The surface this nanobody covers on bacterial large ribosomal subunit protein bL17 spans several strands, the edges of neighbouring helices and the end of the chain. It mixes methionines and other hydrophobic residues with charged side chains.

Target sequence: MRHQKHKYRIGNGPAHRVSLMKNLAIEVIDHGKIKTTVTKCKAIKPYVEKLITIAKEDTVANRRLAFKKLNNKEAVQKLFTDVAPKFKDRNGGYTRIMKMADARVGDNAPMAYIALVD

Starting nanobody: QVQLVESGGGLVQAGGSLRLSCAASESNSGIIVMGWFRQAPGPEREFVATIEWSDGSTYYRNSVKGRFTISRDNAKNTVYLQMNNMKPEDTAVYYCAALALRLSGPRKYYFYWGQGTQVTVSS

The predicted pose of the binder on its target:
Amino acid sequence: MRHQKHKYRIGNGPAHRVSLMKNLAIEVIDHGKIKTTVTKCKAIKPYVEKLITIAKEDTVANRRLAFKKLNNKEAVQKLFTDVAPKFKDRNGGYTRIMKMADARVGDNAPMAYIALVD
Amino acid sequence: QVQLVESGGGLVQAGGSLRLSCAASESNSGIIVMGWFRQAPGPEREFVATIEWSDGSTYYRNSVKGRFTISRDNAKNTVYLQMNNMKPEDTAVYYCAALALRLSGPRKYYFYWGQGTQVTVSS
């Protein structure tokens, strides 16, 4: 019975995490940076950097692959036109994390910026 | 483009002091954080210290806490790193870093690096 099992599986966990990762990556693509917890910055760093690597070569296959990760046509367009061209001659290291003194209220989670490197 | 110009590196004896400075040339009011990273021989630059531009809040790598002080001059878009009680393991190329609004092209924030300045601590 789904009711009995899903209460112990945290039923929407994977889907929720994928949606969160997509939203955070879109913020980085749109603004170049986000401020969030250190843990989230470390999690999205490889996610965003893989997207940039894919987008360094603008092909139909690569746009489809990026769309699978972002599920957002506008973000894919910005990734390929605004973000990735700057990194054509660079292998990795497209983002950096800068830790901050402040912490999130409630759970005292440490905060950081993650940002694209110019 | 925002350009970062470091100065103040050099040779110092263990236990001594050195002060680095970094000016953000052609910068505007778009700086939100500045800081310092360092690279000893090896592939990785390590975090040293950051300062939030709006309120001056600071954060330090544990190994430099109590010895290094980061500070800023908002009017000059300049960040300083006062390094006291220096140790041989502080020997590295020190890089200024900034998170700032790009002056031209897409209006996005970017992470900028300086050219680096050598700091050598002799025993």
């Amino acid at each position: 019975m789904r009711h009995q099992k899903h209460k112990y599986r945290i039923g929407n966990g994977p889907a929720h995490r994928v949606s969160l990762m997509k939203n955070l990556a879109i913020e980085v693509i749109d603004h170049g940076k986000i401020k969030t917890t250190v843990t989230k910055c470390k999690a999205i760093k490889p996610y965003v950097e893989k997207l940039i690597t894919i987008a360094k070569e603008d092909t139909v296959a690569n746009r489809r692959l990026a769309f699978k990760k972002l599920n957002n046509k506008e973000a894919v367009q910005k990734l390929f036109t605004d973000v990735a061209p700057k990194f054509k001659d660079r292998n990795g290291g497209y983002t950096r994390i800068m830790k901050m003194a402040d912490a999130r209220v409630g759970d005292n989670a440490p905060m950081a910026y993650i940002a694209l490197v110019d | 483009q925002v350009q970062l110009v470091e100065s103040g590196g050099g040779l110092v004896q263990a236990g001594g002091s050195l002060r680095l400075s970094c000016a953000a040339s052609e910068s505007n009011s778009g700086i939100i954080v500045m800081g310092w990273f360092r690279q000893a021989p090896g592939p990785e630059r390590e975090f040293v210290a950051t300062i939030e531009w709006s309120d001056g809040s600071t954060y330090y790598r544990n190994s430099v806490k109590g010895r290094f002080t980061i500070s800023r001059d908002n009017a000059k878009n300049t960040v300083y790193l006062q390094m006291n009680n220096m140790k041989p393991e502080d020997t590295a190329v020190y890089y200024c870093a900034a998170l700032a609004l790009r002056l031209s092209g897409p209006r996005k924030y970017y992470f900028y690096w300086g050219q680096g300045t050598q700091v050598t601590v002799s025993s």

Positions are counted sequentially along each chain, without an antibody numbering scheme, and all mutations are in the binder. Every structure and outcome here is a computed prediction, and none has been checked by experiment. Each round is compared with the reference, the best design so far.

Q: What does Y to R at position 59, in CDR2, do?

A: It is predicted to be damaging. Arginine keeps tyrosine's contacts with target K99, M100 and A101 and adds a hydrogen bond to the M100 backbone, while binder K108 stops resting against target D30. An extra hydrogen bond does not guarantee a better design.

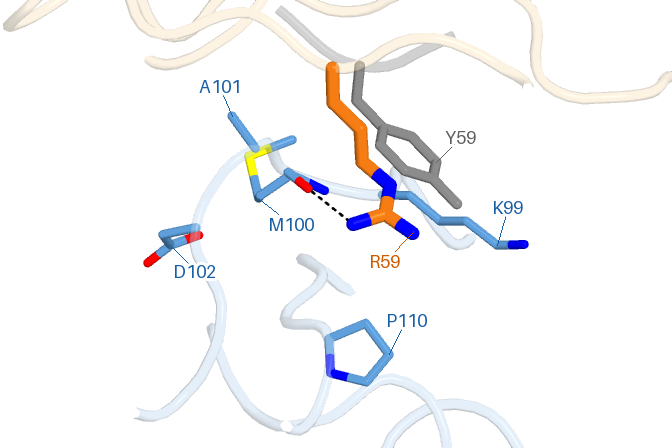
Y to R at position 59 near target K99, M100 and A101, with the old side chain gray, the new one orange and target residues blue. The close-ups each come from a single predicted structure, whose polar contacts are dashed; the text goes by what most predictions agree on, which may be fewer bonds.

Q: How about V to I at position 33, in CDR1?

A: The mutation is predicted to be tolerated, with no real change, so valine stays. Although larger, isoleucine touches only target M98 and Y113, whereas valine also reaches M100.

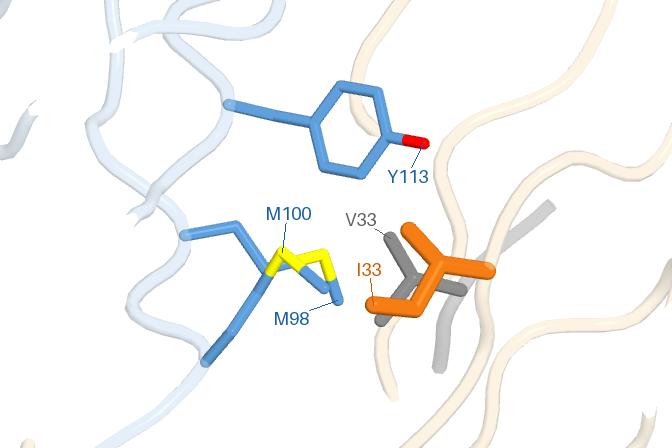
V to I at position 33, with target M98, M100 and Y113.

Q: What follows from Y to T at position 109, in CDR3?

A: This is predicted to be advantageous, and T109 enters the reference. Both residues form a backbone hydrogen bond with target H31 and lie against K33. Elsewhere, binder T50, E52 and L99 gain contacts with target M100, Y113 and M98 respectively, while L99 leaves target K33 and binder K108 loses its packing with D30. The smaller side chain may let the nanobody settle differently on the strands.

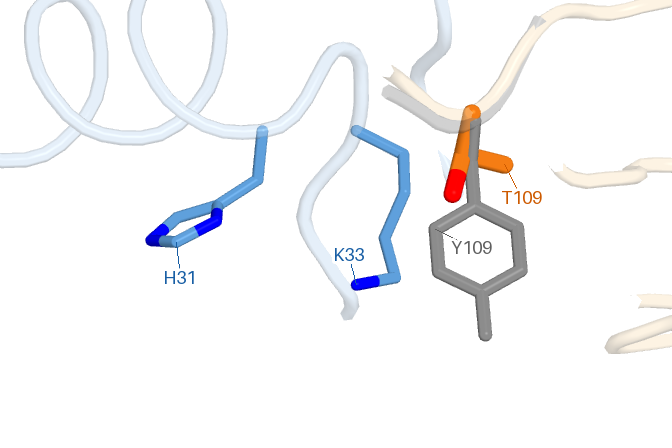
Y to T at position 109, beside target H31 and K33.

Q: And F to P at position 111, in CDR3?

A: The prediction is severely damaging. Phenylalanine lies against target R96 and M98, and its backbone hydrogen bonds with those of L116 and D118. With proline, the binder cannot be placed reliably. Proline lacks both the aromatic ring and a backbone NH, and either loss could matter.

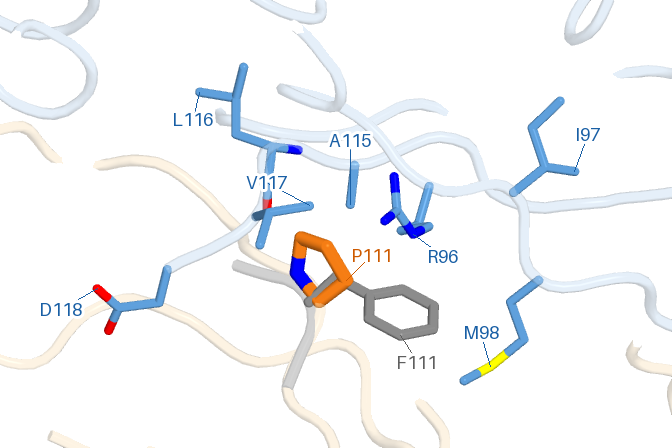
F to P at position 111, overlaid on the reference pose near target R96, M98, L116 and D118.

Q: How does Y to W at position 59 fare?

A: Tryptophan is predicted to be damaging. It touches target M100 as tyrosine now does, but binder E52 and N62 lose contact with target Y113 and D102. The bigger ring may disturb its neighbours.

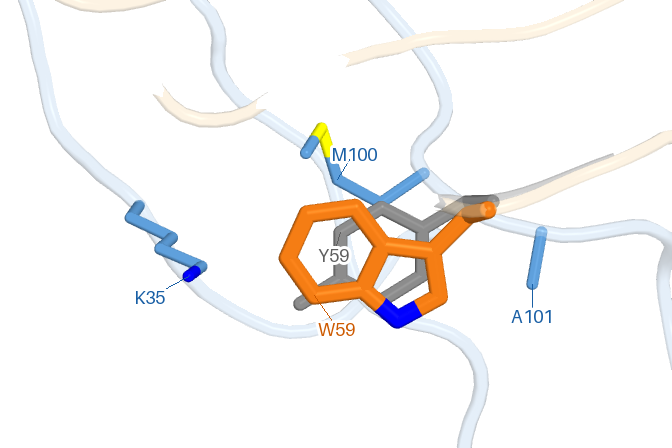
Y to W at position 59, with target K35, M100 and A101.

Q: What if T to N at position 109 comes with Y to F at position 110?

A: Together, these CDR3 mutations are predicted to be damaging. Asparagine adds a hydrogen bond to the target H31 backbone, and phenylalanine keeps tyrosine's contacts with target K86, L116 and D118. Binder L99, however, trades target M98 and A115 for K33. Neither mutation can be blamed alone.

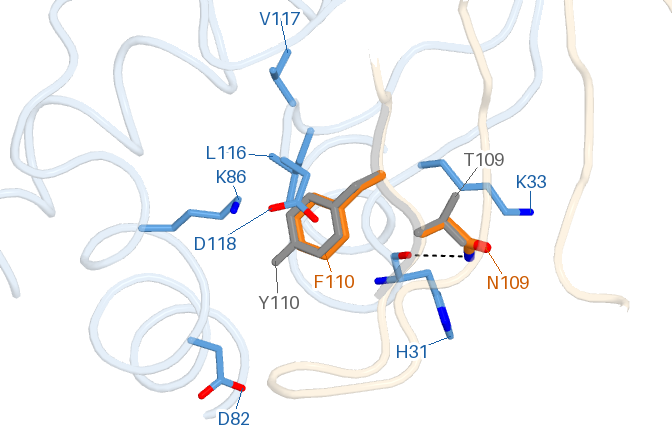
T to N at position 109 and Y to F at position 110, with target H31, K33, K86 and L116.

Q: What about A to I at position 98 plus Y to V at position 110, both in CDR3?

A: This pair is predicted to be highly damaging. In the reference, binder A98 just grazes target M98, and Y110 covers target K86, L116 and D118. The variant has no dependable modelled placement, so crowding at 98 and loss of the ring at 110 are only possible causes.

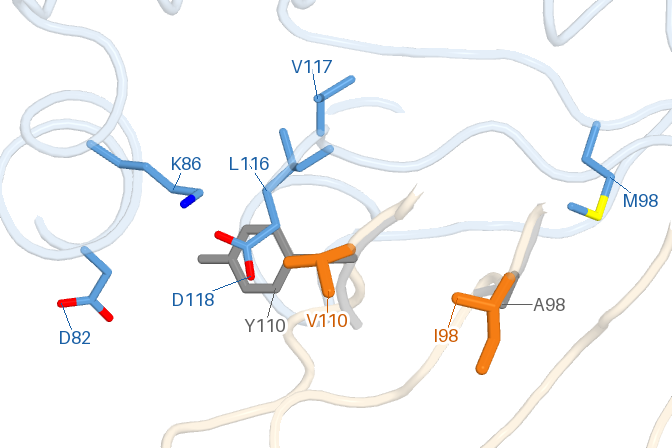
A to I at position 98 and Y to V at position 110, overlaid on the reference pose near target K86, M98 and L116.

Q: What does K to L at position 108, in CDR3, do?

A: Leucine is predicted to be advantageous and is carried forward. It gives up lysine's salt bridge with target D82 and hydrogen bonds to the I29 and D30 backbones, yet still nestles against H31, G32 and D82. Those polar bonds may not have repaid the cost of stripping water from a charged group.

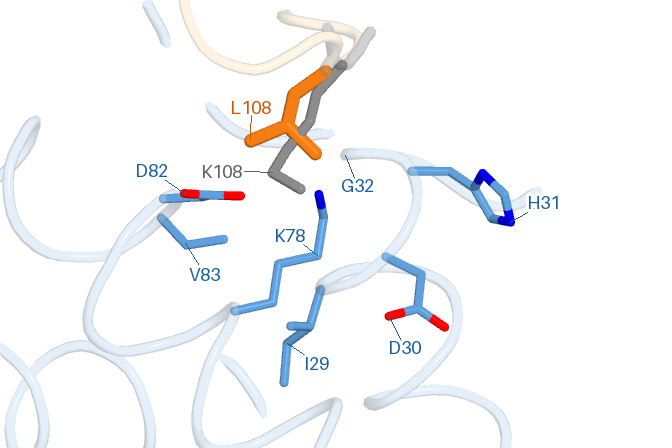
K to L at position 108, among target I29, D30, H31, G32 and D82.

Q: How do G to I at position 30, in CDR1, and Y to L at position 59 fare together?

A: The combination is predicted to be advantageous, and both join the reference. Binder position 30 has no lasting target contact before or after, and L59 only brushes target M100, where tyrosine sat more firmly. Binder P106 and L108 gain contacts with target K78, while E52 leaves target M100. The local contacts do not explain the gain or show which mutation supplies it.

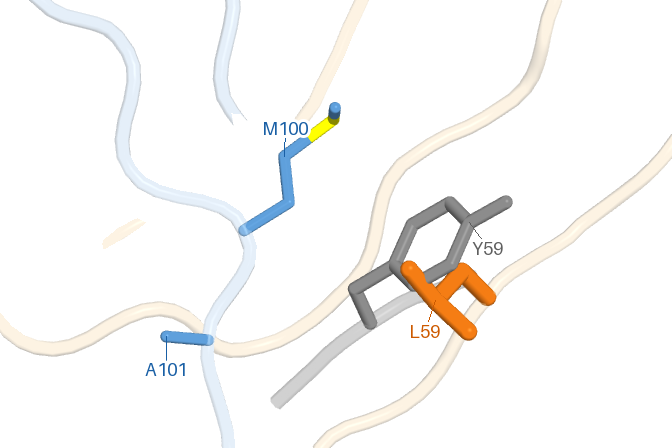
Y to L at position 59, near target M100 and A101.

Q: What comes of L to A at position 59 with L to F at position 108?

A: A strongly damaging effect is predicted. Alanine, like leucine, hardly reaches target M100. Phenylalanine keeps contacts with target H31, G32, D82, V83 and L116 but loses K78. Binder P106 also loses its hydrogen bond to K78, and L99 leaves target K33 and A115. The ring may fit poorly, though this round does not isolate it.

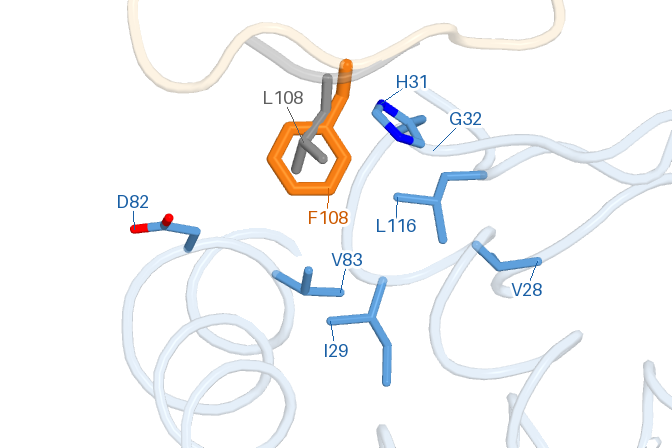
L to F at position 108, with target H31, G32, D82, V83 and L116.

Q: And T to S at position 109?

A: Serine is predicted to be very damaging. It keeps the backbone pairing with target H31 and the contact with K33, but loses threonine's additional hydrogen bond to H31. The contacts that binder T50, E52 and L99 gained when threonine arrived also vanish, although others form. Threonine's branching methyl may help hold both its hydroxyl and the loop in place.

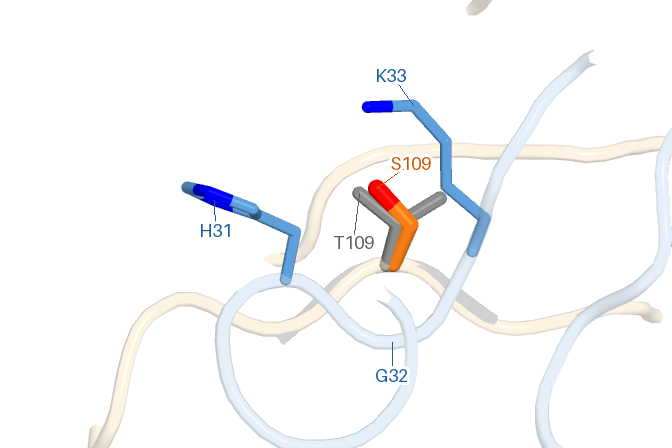
T to S at position 109, beside target H31, G32 and K33.

Q: What does A to G at position 98 do?

A: It is predicted to be sharply damaging. Either residue scarcely meets target M98, but with glycine, binder L99 loses that methionine and Y112 loses its hydrogen bond to target D118. Glycine's flexibility may loosen the base of CDR3.

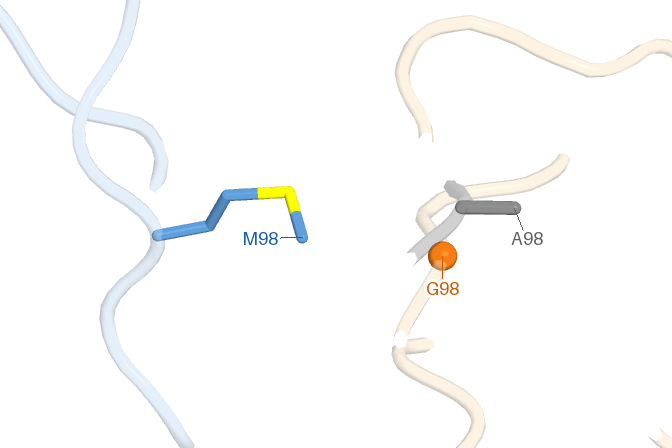
A to G at position 98, next to target M98.

Q: How about F to L at position 111?

A: Leucine here is predicted to be damaging. It retains the contacts with target R96 and M98 and the backbone bond to L116. Binder R61 gains a salt bridge with target D102, but V33, E52 and L99 lose packing with target M98, Y113 and K33 respectively. The broader ring may seat the whole interface better.

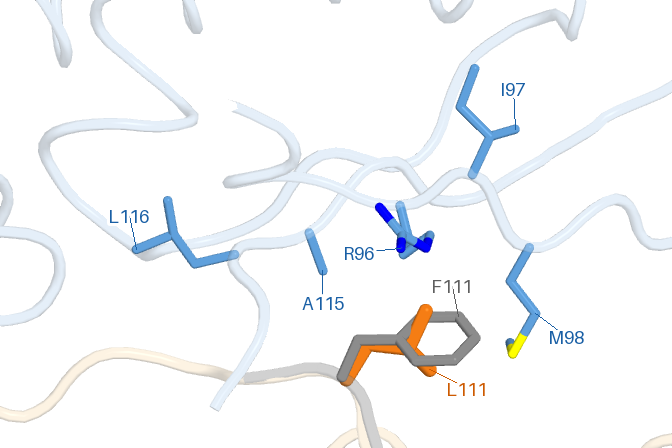
F to L at position 111, with target R96, M98 and L116.

Q: What happens with P to H at position 106, in CDR3, and Y to W at position 110?

A: The two are predicted to be heavily damaging. Histidine swaps proline's backbone hydrogen bond to target K78 for a bond to D82, while tryptophan touches the same residues as tyrosine. Contacts shuffle around target M98 and M100, which lose binder framework residues F37 and F47 respectively. A looser loop or a bulkier ring could be responsible.

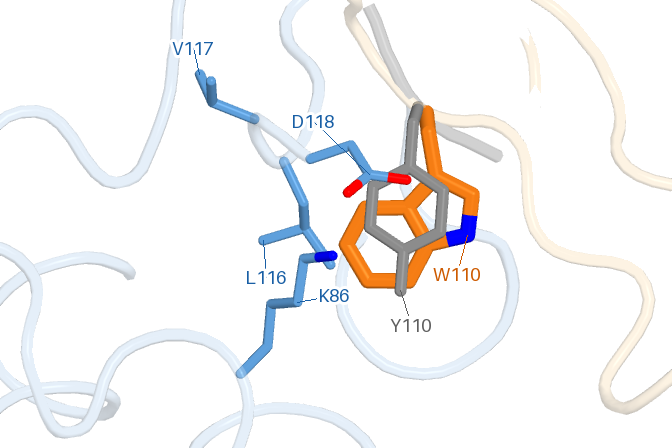
Y to W at position 110, with target K86, L116, V117 and D118.

Q: What follows from E to Q at position 52, in CDR2?

A: The prediction is damaging. Glutamate forms a salt bridge with target K35 and both touches and hydrogen bonds to Y113, whereas glutamine merely skims M100 and Y113. Binder L99 and P106 lose contacts too. Since the two side chains are similar in shape, charge probably matters.

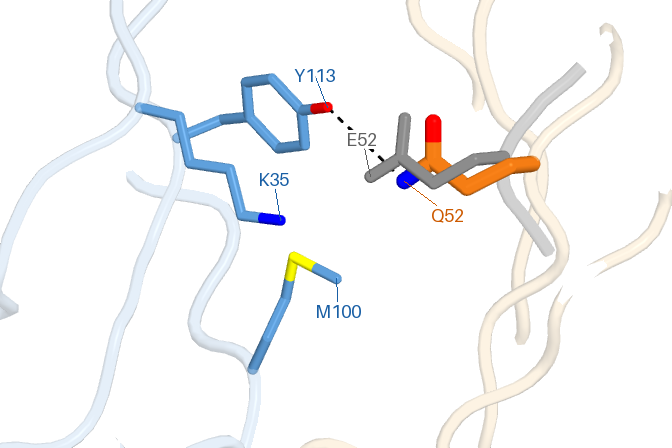
E to Q at position 52, near target K35, M100 and Y113.

The best design overall carries I30, L59, L108 and T109. It is predicted to be far better than the start, with a confidently modelled interface.

Final sequence: QVQLVESGGGLVQAGGSLRLSCAASESNSIIIVMGWFRQAPGPEREFVATIEWSDGSTLYRNSVKGRFTISRDNAKNTVYLQMNNMKPEDTAVYYCAALALRLSGPRLTYFYWGQGTQVTVSS

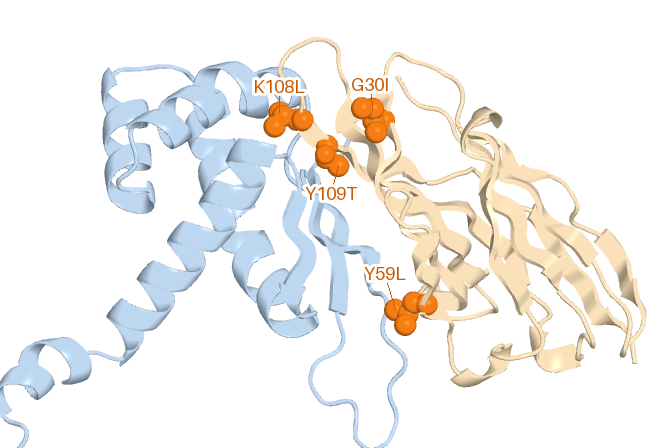
The final complex, with the target pale blue, the binder pale orange and the side chains that differ from the start as orange spheres.

For this target, the predictions favor an interface led by CDR3. They prefer leucine at 108 between the target helices, threonine at 109 bonded to target H31, and phenylalanine at 111 over target R96 and M98. Binder L99 adds hydrophobic packing on the strands, and an acidic E52 pairs with target K35 and Y113. Binder P106 and Y110 look worth keeping, as do I30 and L59, though the evidence for each comes from paired mutations. The predictions argue against arginine or tryptophan at 59, glycine at 98, serine at 109, proline or leucine at 111, and removing the charge at 52.